The target is a helix-turn-helix domain-containing protein from Alphaproteobacteria.

Target sequence: MTLRSNLMTALRHEVKRWNVTQAEAAARLGISQPRLNKLVKGRFNEFRLDTLAELASKAGLTLRMTIAAPKPPPKKKRAAEKTPVAA

Starting antibody Fv, numbered sequentially along each chain: VH: QVQLVQSGAEVKKPGSSVKVSCKASGGTFSEHIYSWVRQAPGQGLEWMGWILLVFRKRNYAQKFQGRVIITADESSNTAYMELNSLKSEDTAVYYCAKGADLDVKVGPGIDGVLLVIWGQGTMVTVSS VL: DIVLTQTPLSLPVSLGDQASISCRSSQSLLNSDGNTYLHWYLQKPGQSPKLLIYKVSNRYSGVPDRFSGSGSGTDFTLKISRVEAEDLGVYFCSQDSEGGTTTFGAGTKLELK

Folding the sequences together gives this model.
């Protein structure tokens, strides 16, 4: 997970938690309502990381440390498999 | 596989300033906390502060507040620590360190920083 | 400021011994998120410190399983089950529970008898 993706997810969740109109949410974040709509729809490729950080700060979000577990091997595409017959 | 490469040793006179650089290899420089820690000869570790560029946040140990300035340049992936009004007691090895990956939380403050990757250290000698 | 007190300050050992290092905090390090941000570093002679253990008991990548961390609240312990020559150096505990500020213990020098 990248920080950009995590910021976007957290922002969308926080805006939803506010339970206000998109106009009010946009005002709280200091952005246009069309821009807010892109945020809510998860269009994260349309937001620069520094913009997301500014919005996160306005939304009262901050950070905690994490250390990723070792990445598991990629799962191979599964061939059709037969379901075992229970005894 | 991130490496932190610091600038070379410096000899300074009391009352002057020093600026140590710390160049990070790899991407995502602005997304990580870069901390500065020093170690006087034969002594323990002393945290000075950190910077998180993407949030434009800095945090300084109270002891160094007013004398330390920590900055960063995203275009060169380099963090800097400047210490002013040097005294002989400031003779130390200065380390930069990269923090852990960060996740987002609700509420104030940053929970945990950690010093995961360390630079090689920069000796700063303050003598008349 | 949170003060970390390490004991002993010097720990002479023979290779193969079990070693135990204590770190005591002036206040609880239990964060409101349920985590305890207490970490251990090793500084071998002539080297930069390196991360060993994070959040009390988690070994960092590449750290041998002879290293273990434990504790809660204010009392923490680092144990080495069988000391090897490569384990010699100074061990520091640290915390960064309070607003991202960091403090270190004074260090414990693990050295041969």
């Amino acid at each position: 997970m990248t920080l950009r993706s995590n910021l976007m997810t957290a922002l969308r969740h926080e805006v939803k938690r506010w339970n206000v109109t998109q106009a009010e949410a946009a005002a709280r974040l200091g952005i246009s309502q069309p821009r807010l709509n892109k945020l809510v729809k998860g269009r994260f490729n349309e937001f620069r990381l520094d913009t997301l950080a500014e919005l996160a700060s306005k939304a009262g979000l901050t950070l905690r440390m994490t250390i990723a577990a070792p990445k598991p091997p990629p799962k191979k595409k599964r061939a059709a498999e037969k379901t075992p017959v229970a005894a | 596989q991130v490496q932190l490469v610091q600038s070379g040793a410096e000899v300074k006179k009391p009352g002057s300033s020093v600026k140590v650089s710390c160049k990070a290899s790899g991407g995502t420089f602005s997304e990580h906390i870069y901390s500065w820690v020093r170690q006087a000869p034969g002594q323990g570790l002393e945290w000075m502060g950190w910077i998180l560029l993407v949030f434009r946040k800095r945090n300084y140990a109270q002891k160094f507040q007013g004398r330390v300035i920590i900055t960063a340049d995203e275009s060169s992936n380099t963090a800097y620590m400047e210490l002013n009004s040097l005294k002989s007691e400031d003779t130390a090895v200065y380390y930069c360190a990269k923090g852990a990956d960060l996740d987002v939380k609700v509420g104030p403050g940053i929970d945990g920083v950690l010093l995961v990757i360390w630079g090689q250290g920069t000796m700063v000698t303050v003598s008349s | 400021d949170i003060v970390l007190t390490q004991t002993p300050l010097s720990l002479p050992v023979s290779l193969g011994d079990q070693a135990s290092i204590s770190c005591r905090s002036s206040q609880s390090l239990l964060n409101s998120d349920g985590n305890t941000y207490l970490h251990w570093y090793l500084q071998k002679p002539g080297q930069s410190p390196k991360l060993l253990i994070y959040k009390v008991s988690n070994r960092y990548s590449g750290v041998p399983d002879r290293f273990s961390g434990s504790g809660s609240g204010t009392d923490f312990t680092l144990k080495i089950s069988r000391v090897e020559a490569e384990d010699l150096g100074v061990y520091f505990c640290s915390q960064d529970s309070e607003g991202g500020t960091t403090t270190f213990g004074a260090g414990t020098k693990l050295e041969l008898k």

Each effect reported here reflects how favorable a predicted interface looks, so structures and outcomes alike are computed, not measured.

The first variant is heavy V104W + G109S + L114Y, and its predicted binding is weaker than that of the starting design, which remains the reference. All three positions lie in CDR-H3. In the reference, heavy V104 rests against target N6, L7, A10 and L61, heavy G109 hydrogen-bonds through its backbone to target T62, and heavy L114 contacts target M65 and I67. The variant has no reliable pose, so crowding by the larger side chains is only a possible explanation.

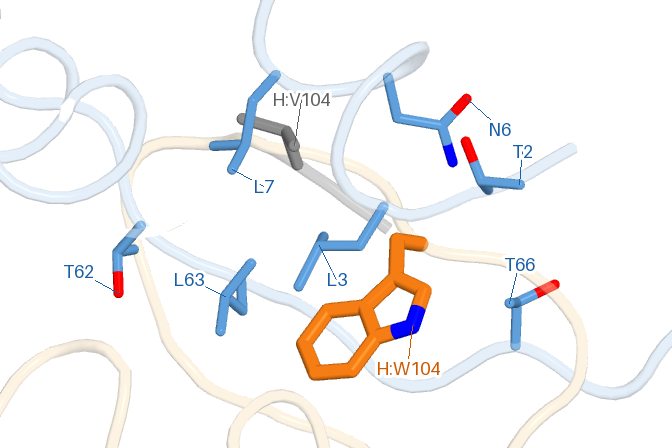
Heavy V104W laid onto the reference pose near target L3, N6, L7 and L63, with the old side chain gray, the new one orange and target residues blue. Throughout, dashed lines are the polar contacts of just the one model drawn; the text follows the consensus of the predictions, so the two can differ.

With heavy D111V + light D33I, the modelled interface improves, and this variant becomes the reference. Light D33, in CDR-L1, formed a salt bridge with target R64, and isoleucine packs against that arginine instead. Heavy D111 made backbone hydrogen bonds to target L63 and M65 and touched R64, whereas valine only grazes M65. The pose shifts: heavy D101 changes its backbone partner from target T66 to A68, and heavy F55 gains contact with target M65. Removing two charges may allow a better alignment along the target's strand, although neither substitution can be credited alone.

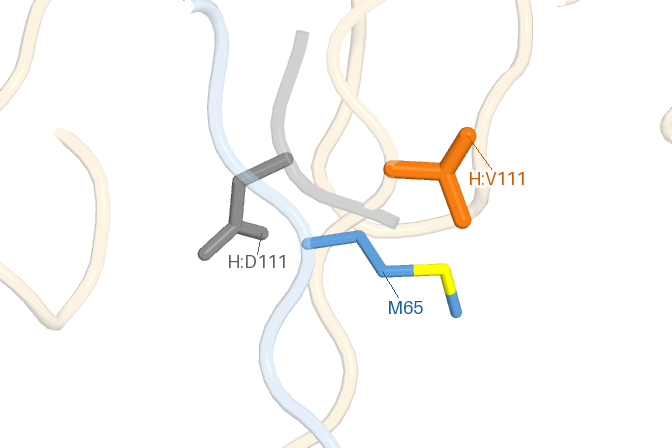
Heavy D111V beside target M65, with the previous binder laid onto the new pose.

Heavy V106L + light Y37F is expected to reduce affinity and is set aside. Heavy V106 only brushes the target, while the longer leucine packs against target A10 and L61. Light position 37, in CDR-L1, contacts target I67 with or without its hydroxyl. These contacts do not explain the decline, and they show that added packing need not produce a better prediction.

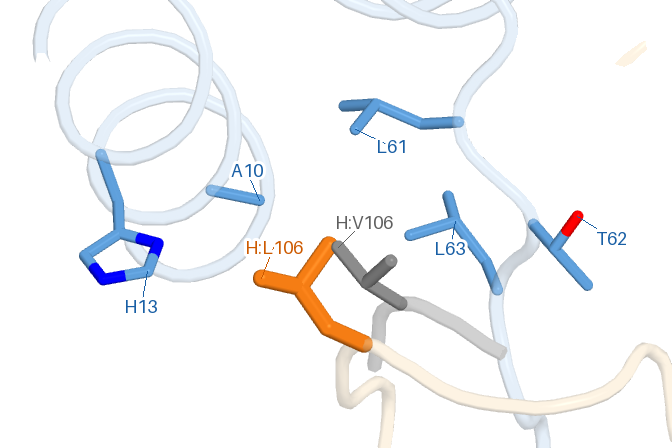
Heavy V106L near target A10, L61, T62 and L63.

For heavy L114Y + light S61N, the modelled interface deteriorates sharply, and the reference stands. Heavy L114 lies against target I67 and P70, and light S61, in CDR-L2, touches target P72. No dependable pose emerges for the variant. Both variants containing heavy L114Y have lost ground, which suggests that an aromatic ring fits poorly here, though it has not been tested alone.

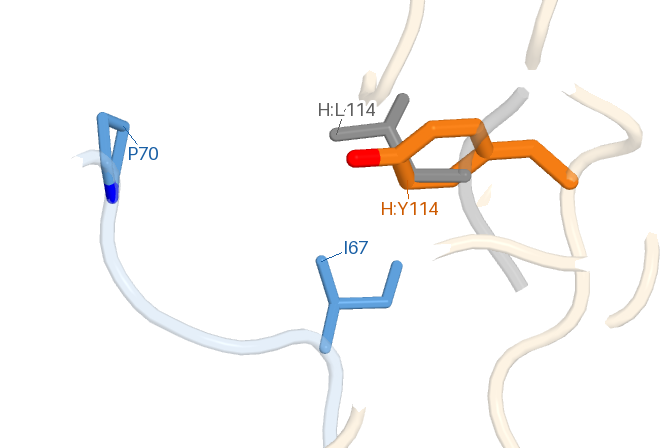
Heavy L114Y beside target I67 and P70.

The combination heavy D103W + light I33W + light Y60D is predicted to be severely damaging and is dropped. In the reference, heavy D103 pairs its backbone with target T66 and touches A68, and light I33 contacts target R64. Light Y60 packs against target P70 and P73 and hydrogen-bonds to the K71 backbone. The variant cannot be placed with confidence. Aromatic rings stack well on prolines, so exchanging the tyrosine for a short, charged aspartate is a plausible cost, as is accommodating two tryptophans.

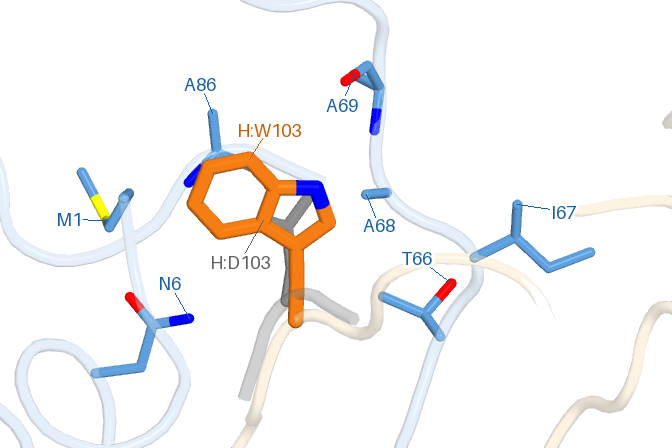
Heavy D103W near target N6, T66, I67 and A68.

Heavy D103E + heavy I110Q + light Y54K gives much weaker predicted binding, leaving the reference in place. Both heavy positions keep their backbone hydrogen bonds, 103 to target T66 and 110 to target M65. Light Y54, a framework residue, packed against target P70, but lysine finds no lasting contact. The pose shifts, heavy L114 also loses target P70, and the salt bridge from heavy D101 to target K71 disappears. Loss of the nonpolar surface around the proline seems the likeliest cause.

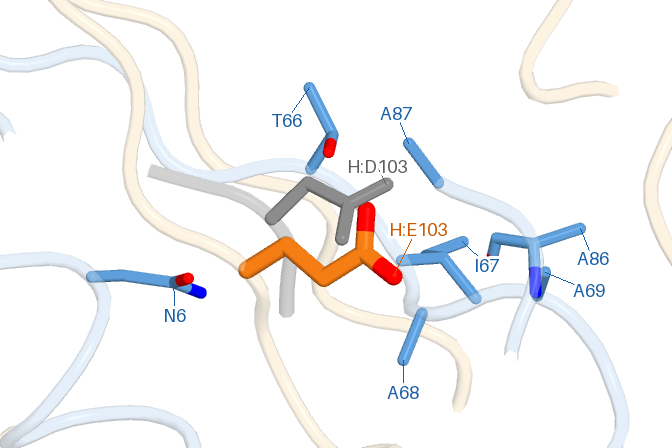
Heavy D103E near target T66, I67, A68 and A69.

Next comes heavy F55V + light Y54I + light D96L, which is expected to reduce affinity greatly and is not retained. Heavy F55, in CDR-H2, spans a hydrophobic patch formed by target L7, A53, L63 and M65. Light Y54 covers target P70, while light D96, in CDR-L3, has no persistent target contact. The variant's pose is uncertain, but valine and isoleucine probably cannot cover the surfaces that the two rings did.

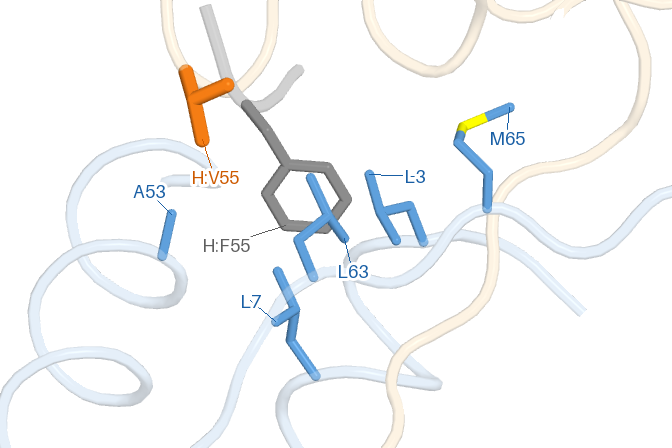
Heavy F55V among target L3, L7, A53, L63 and M65.

The modelled interface deteriorates markedly with heavy E31D + G107L + G112P, so the reference is kept. Heavy E31, in CDR-H1, packs against target L3 and L49. The two glycines bind through the backbone, heavy G107 to target T62, L63 and R64, and heavy G112 to target M65. No trustworthy pose is available for the variant. Proline lacks an amide hydrogen and leucine restricts backbone angles more than glycine does, so either could upset this pairing.

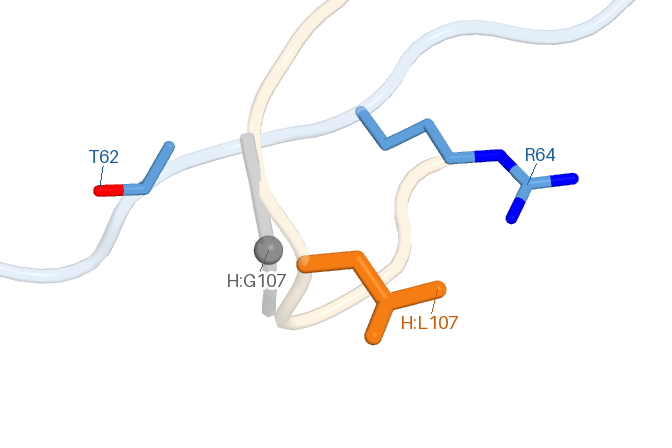
Heavy G107L beside target T62 and R64.

Heavy D103E + P108T is predicted to be advantageous and becomes the new reference. Heavy E103 preserves the backbone bond to target T66 and the contact with A68, and heavy T108 packs against target T62, which proline only skimmed. Elsewhere, heavy A100 gains target P70, heavy V104 gains a backbone hydrogen bond to target N6, and light K55 gains target I67. The benefit may come from a snugger overall fit. The result also suggests that heavy D103E was not the main liability in its earlier combination.

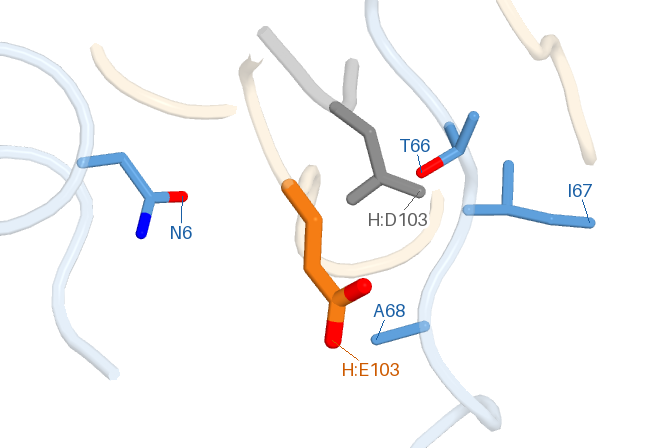
Heavy D103E near target N6, T66, I67 and A68.

Predicted binding is far weaker for heavy G112Y + light K55R, and neither substitution is kept. Heavy Y112 retains the backbone bond to target M65 and adds packing against T66. However, light R55, in CDR-L2, makes only glancing contact with target I67, where lysine had packed. Heavy A100 and L102 also lose target I67, and heavy V104 loses its bond to target N6. The larger side chains may push the binder away from I67, a loss that the new contacts apparently do not repay.

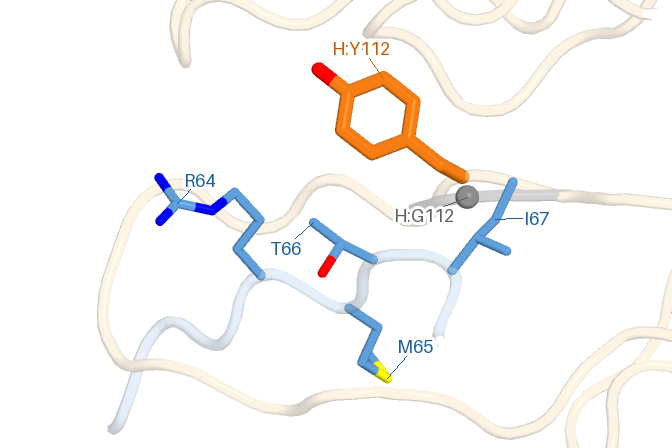
Heavy G112Y alongside target R64, M65, T66 and I67.

Heavy F55A + D101E + G112E is expected to reduce affinity substantially, and the reference is unchanged. Heavy D101 both pairs with the target A68 backbone and forms a salt bridge with K71, while heavy G112 pairs with target M65. The variant has no well-defined pose. Alanine would leave much of the hydrophobic patch beneath heavy F55 uncovered, consistent with the earlier valine result, but either glutamate could also contribute.

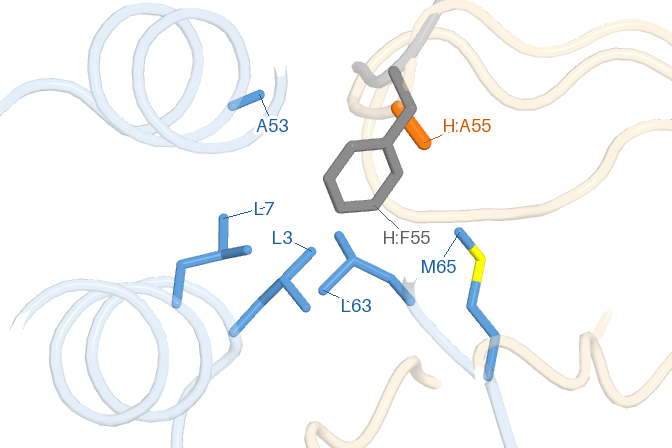
Heavy F55A laid onto the reference pose among target L3, L7, A53, L63 and M65.

The variant heavy E31I + D101Y + V106W is predicted to be highly damaging and is discarded. In the reference, heavy E31 contacts target L3 and L49, heavy D101 engages target A68 and K71, and heavy V106 touches target A10. The new contacts cannot be established. Tyrosine cannot form the salt bridge, and tryptophan may be too large at a position where leucine has already accompanied a decline.

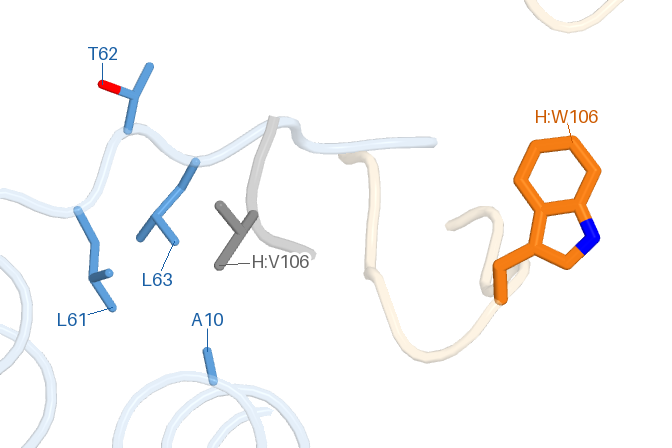
Heavy V106W laid onto the reference pose near target A10, L61, T62 and L63.

With heavy V104I + G107E, predicted binding is again much weaker, and the reference holds. Heavy V104 nestles among target L3, L63 and M65, with its backbone bonded to N6, and heavy G107 pairs with the backbone of target T62 to R64. The variant yields no convincing pose. Isoleucine adds just one carbon, so giving the glycine a charged side chain looks more disruptive, although a tight fit around the valine cannot be excluded.

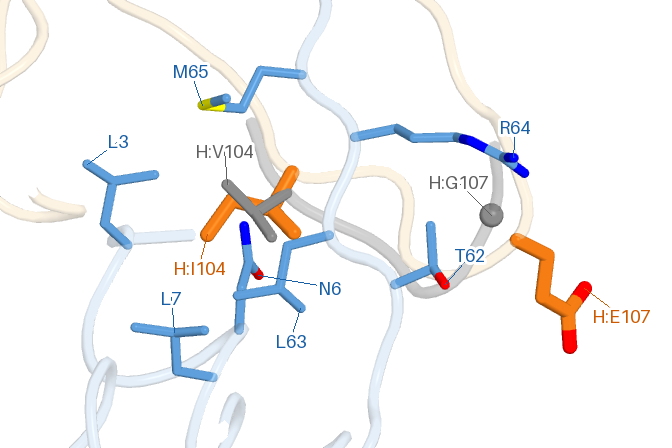
Heavy V104I and G107E near target L3, N6, T62, L63, R64 and M65.

Heavy D101W + G107A makes the modelled interface deteriorate steeply and is not adopted. The substitutions affect two separate anchors of CDR-H3, one at target A68 and K71 and the other at target T62 to R64, and the resulting pose is unreliable. Tryptophan removes the charge that complements the lysine. Alanine is the third replacement of heavy G107 to accompany a large loss, hinting that even a methyl group may be unwelcome there.

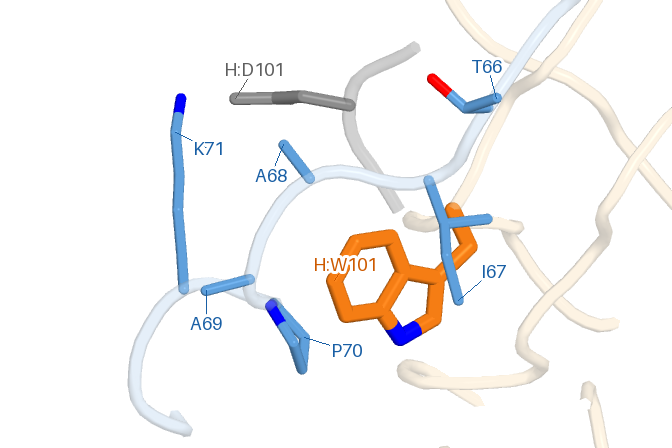
Heavy D101W laid onto the reference pose near target A68, A69, P70 and K71.

A large reduction in affinity is expected for heavy A100Y + L102W + V104T, which is also set aside. These alternating CDR-H3 residues form a nonpolar face: heavy A100 meets target I67 and P70, heavy L102 meets target M65 and I67, and heavy V104 meets target L3, L63 and M65. The variant cannot be positioned reliably. Two large rings probably overfill this face, and threonine would bring a hydroxyl into hydrophobic surroundings.

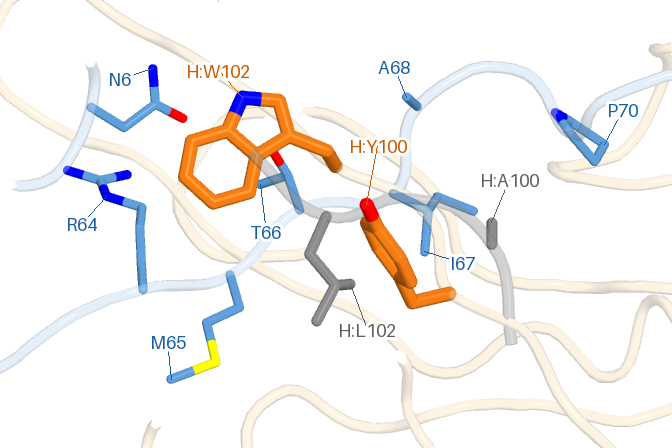
Heavy A100Y and L102W laid onto the reference pose near target M65, I67 and P70.

Heavy L102I + heavy T108P + light D96T is expected to enhance affinity and takes over as the reference. Heavy I102 keeps contact with target M65 but gives up I67, and heavy L52 loses target M65. The restored heavy P108 packs against target R64, whereas threonine touched T62. Light position 96 has no steady target contact before or after. The contacts offer no clear explanation for the gain, but threonine at heavy 108 is evidently not required for a favorable prediction.

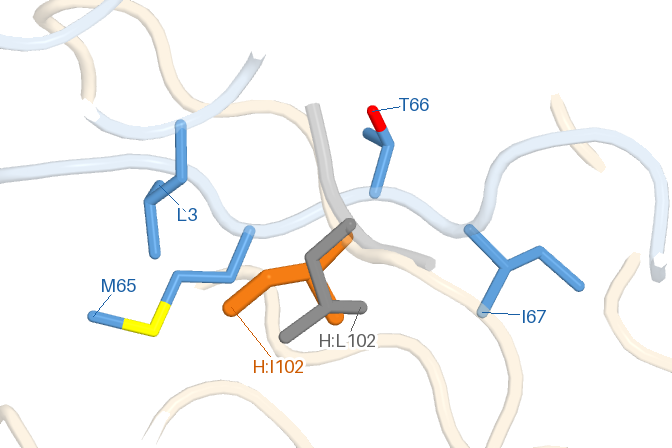
Heavy L102I near target L3, M65, T66 and I67.

Heavy A100I + light Y60N is predicted to be very damaging, and the reference is retained. Both positions border target P70, with heavy A100 also touching target I67 and light Y60 reaching target K71 and P73. No secure pose is found. As with earlier variants at these positions, the result would fit a need for a small side chain at heavy 100, an aromatic ring at light 60, or both.

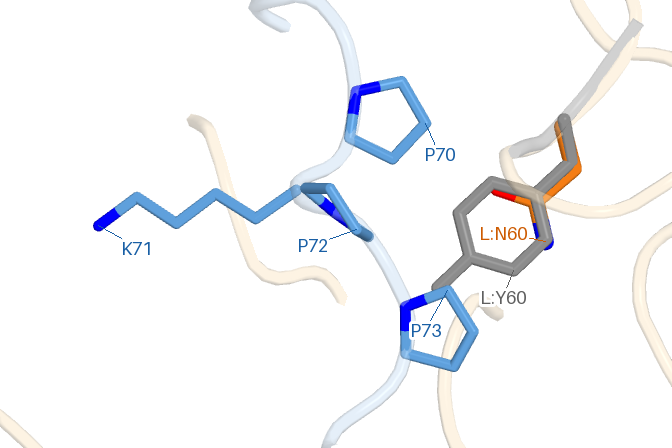
Light Y60N laid onto the reference pose beside target P70, K71, P72 and P73.

Light Y37F + S61H is predicted to be tolerated, with essentially no change, so the reference stays. Light F37 contacts target I67 as tyrosine did. Light H61 keeps the contact with target P72 and adds a hydrogen bond to the P70 backbone, without net benefit. The hydroxyl of light Y37 appears dispensable, which points toward heavy V106L as the more likely cause of the earlier decline involving light Y37F.

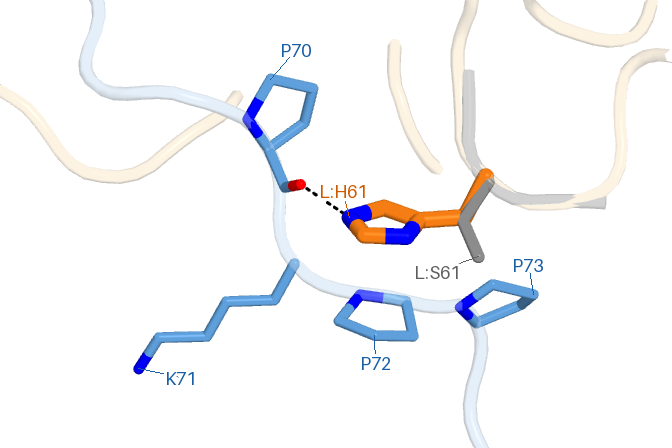
Light S61H beside target P70, K71, P72 and P73.

The best design overall carries heavy L102I + D103E + D111V and light D33I + D96T. Its predicted binding is far stronger than that of the starting design, although confidence in the modelled interface is only moderate.

Final sequence: VH: QVQLVQSGAEVKKPGSSVKVSCKASGGTFSEHIYSWVRQAPGQGLEWMGWILLVFRKRNYAQKFQGRVIITADESSNTAYMELNSLKSEDTAVYYCAKGADIEVKVGPGIVGVLLVIWGQGTMVTVSS VL: DIVLTQTPLSLPVSLGDQASISCRSSQSLLNSIGNTYLHWYLQKPGQSPKLLIYKVSNRYSGVPDRFSGSGSGTDFTLKISRVEAEDLGVYFCSQTSEGGTTTFGAGTKLELK

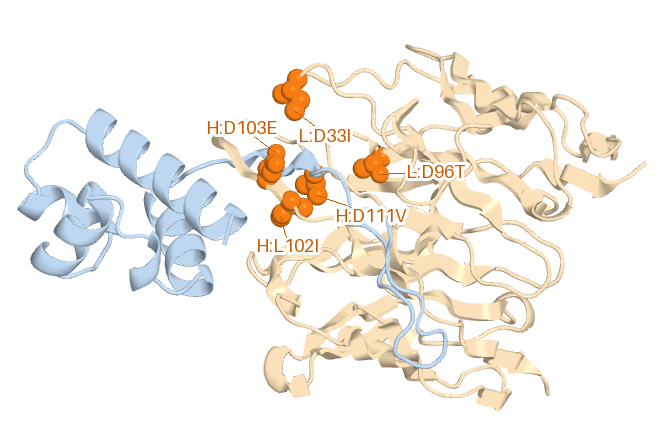
The whole final complex, with the target pale blue, the binder pale orange and side chains that differ from the start shown as orange spheres.

For this target, the predictions favor a CDR-H3 that runs along the strand and adjoining residues from target T62 to A68, with backbone hydrogen bonds from heavy positions 101, 103, 105, 107, 110 and 112. They favor keeping glycine at heavy 107 and 112, aspartate at heavy 101 opposite target K71, and compact nonpolar side chains for the packing: alanine at heavy 100, isoleucine or leucine at 102, valine at 104 and 106, and leucine at 114. Uncharged residues at heavy 111 and light 33 are favored as a pair, despite the lost salt bridge to target R64.

Aromatic rings are favored where the starting antibody already has them: heavy F55 on the hydrophobic patch around target L7, L63 and M65, light Y37 or F37 against target I67, and light Y54 and Y60 against the proline-rich segment beginning at target P70. Most of these preferences are inferred from combined substitutions and remain tentative for any single position. Taken together, the predictions argue against removing those rings, adding side chains to the paired glycines, or crowding CDR-H3 with tryptophan and tyrosine.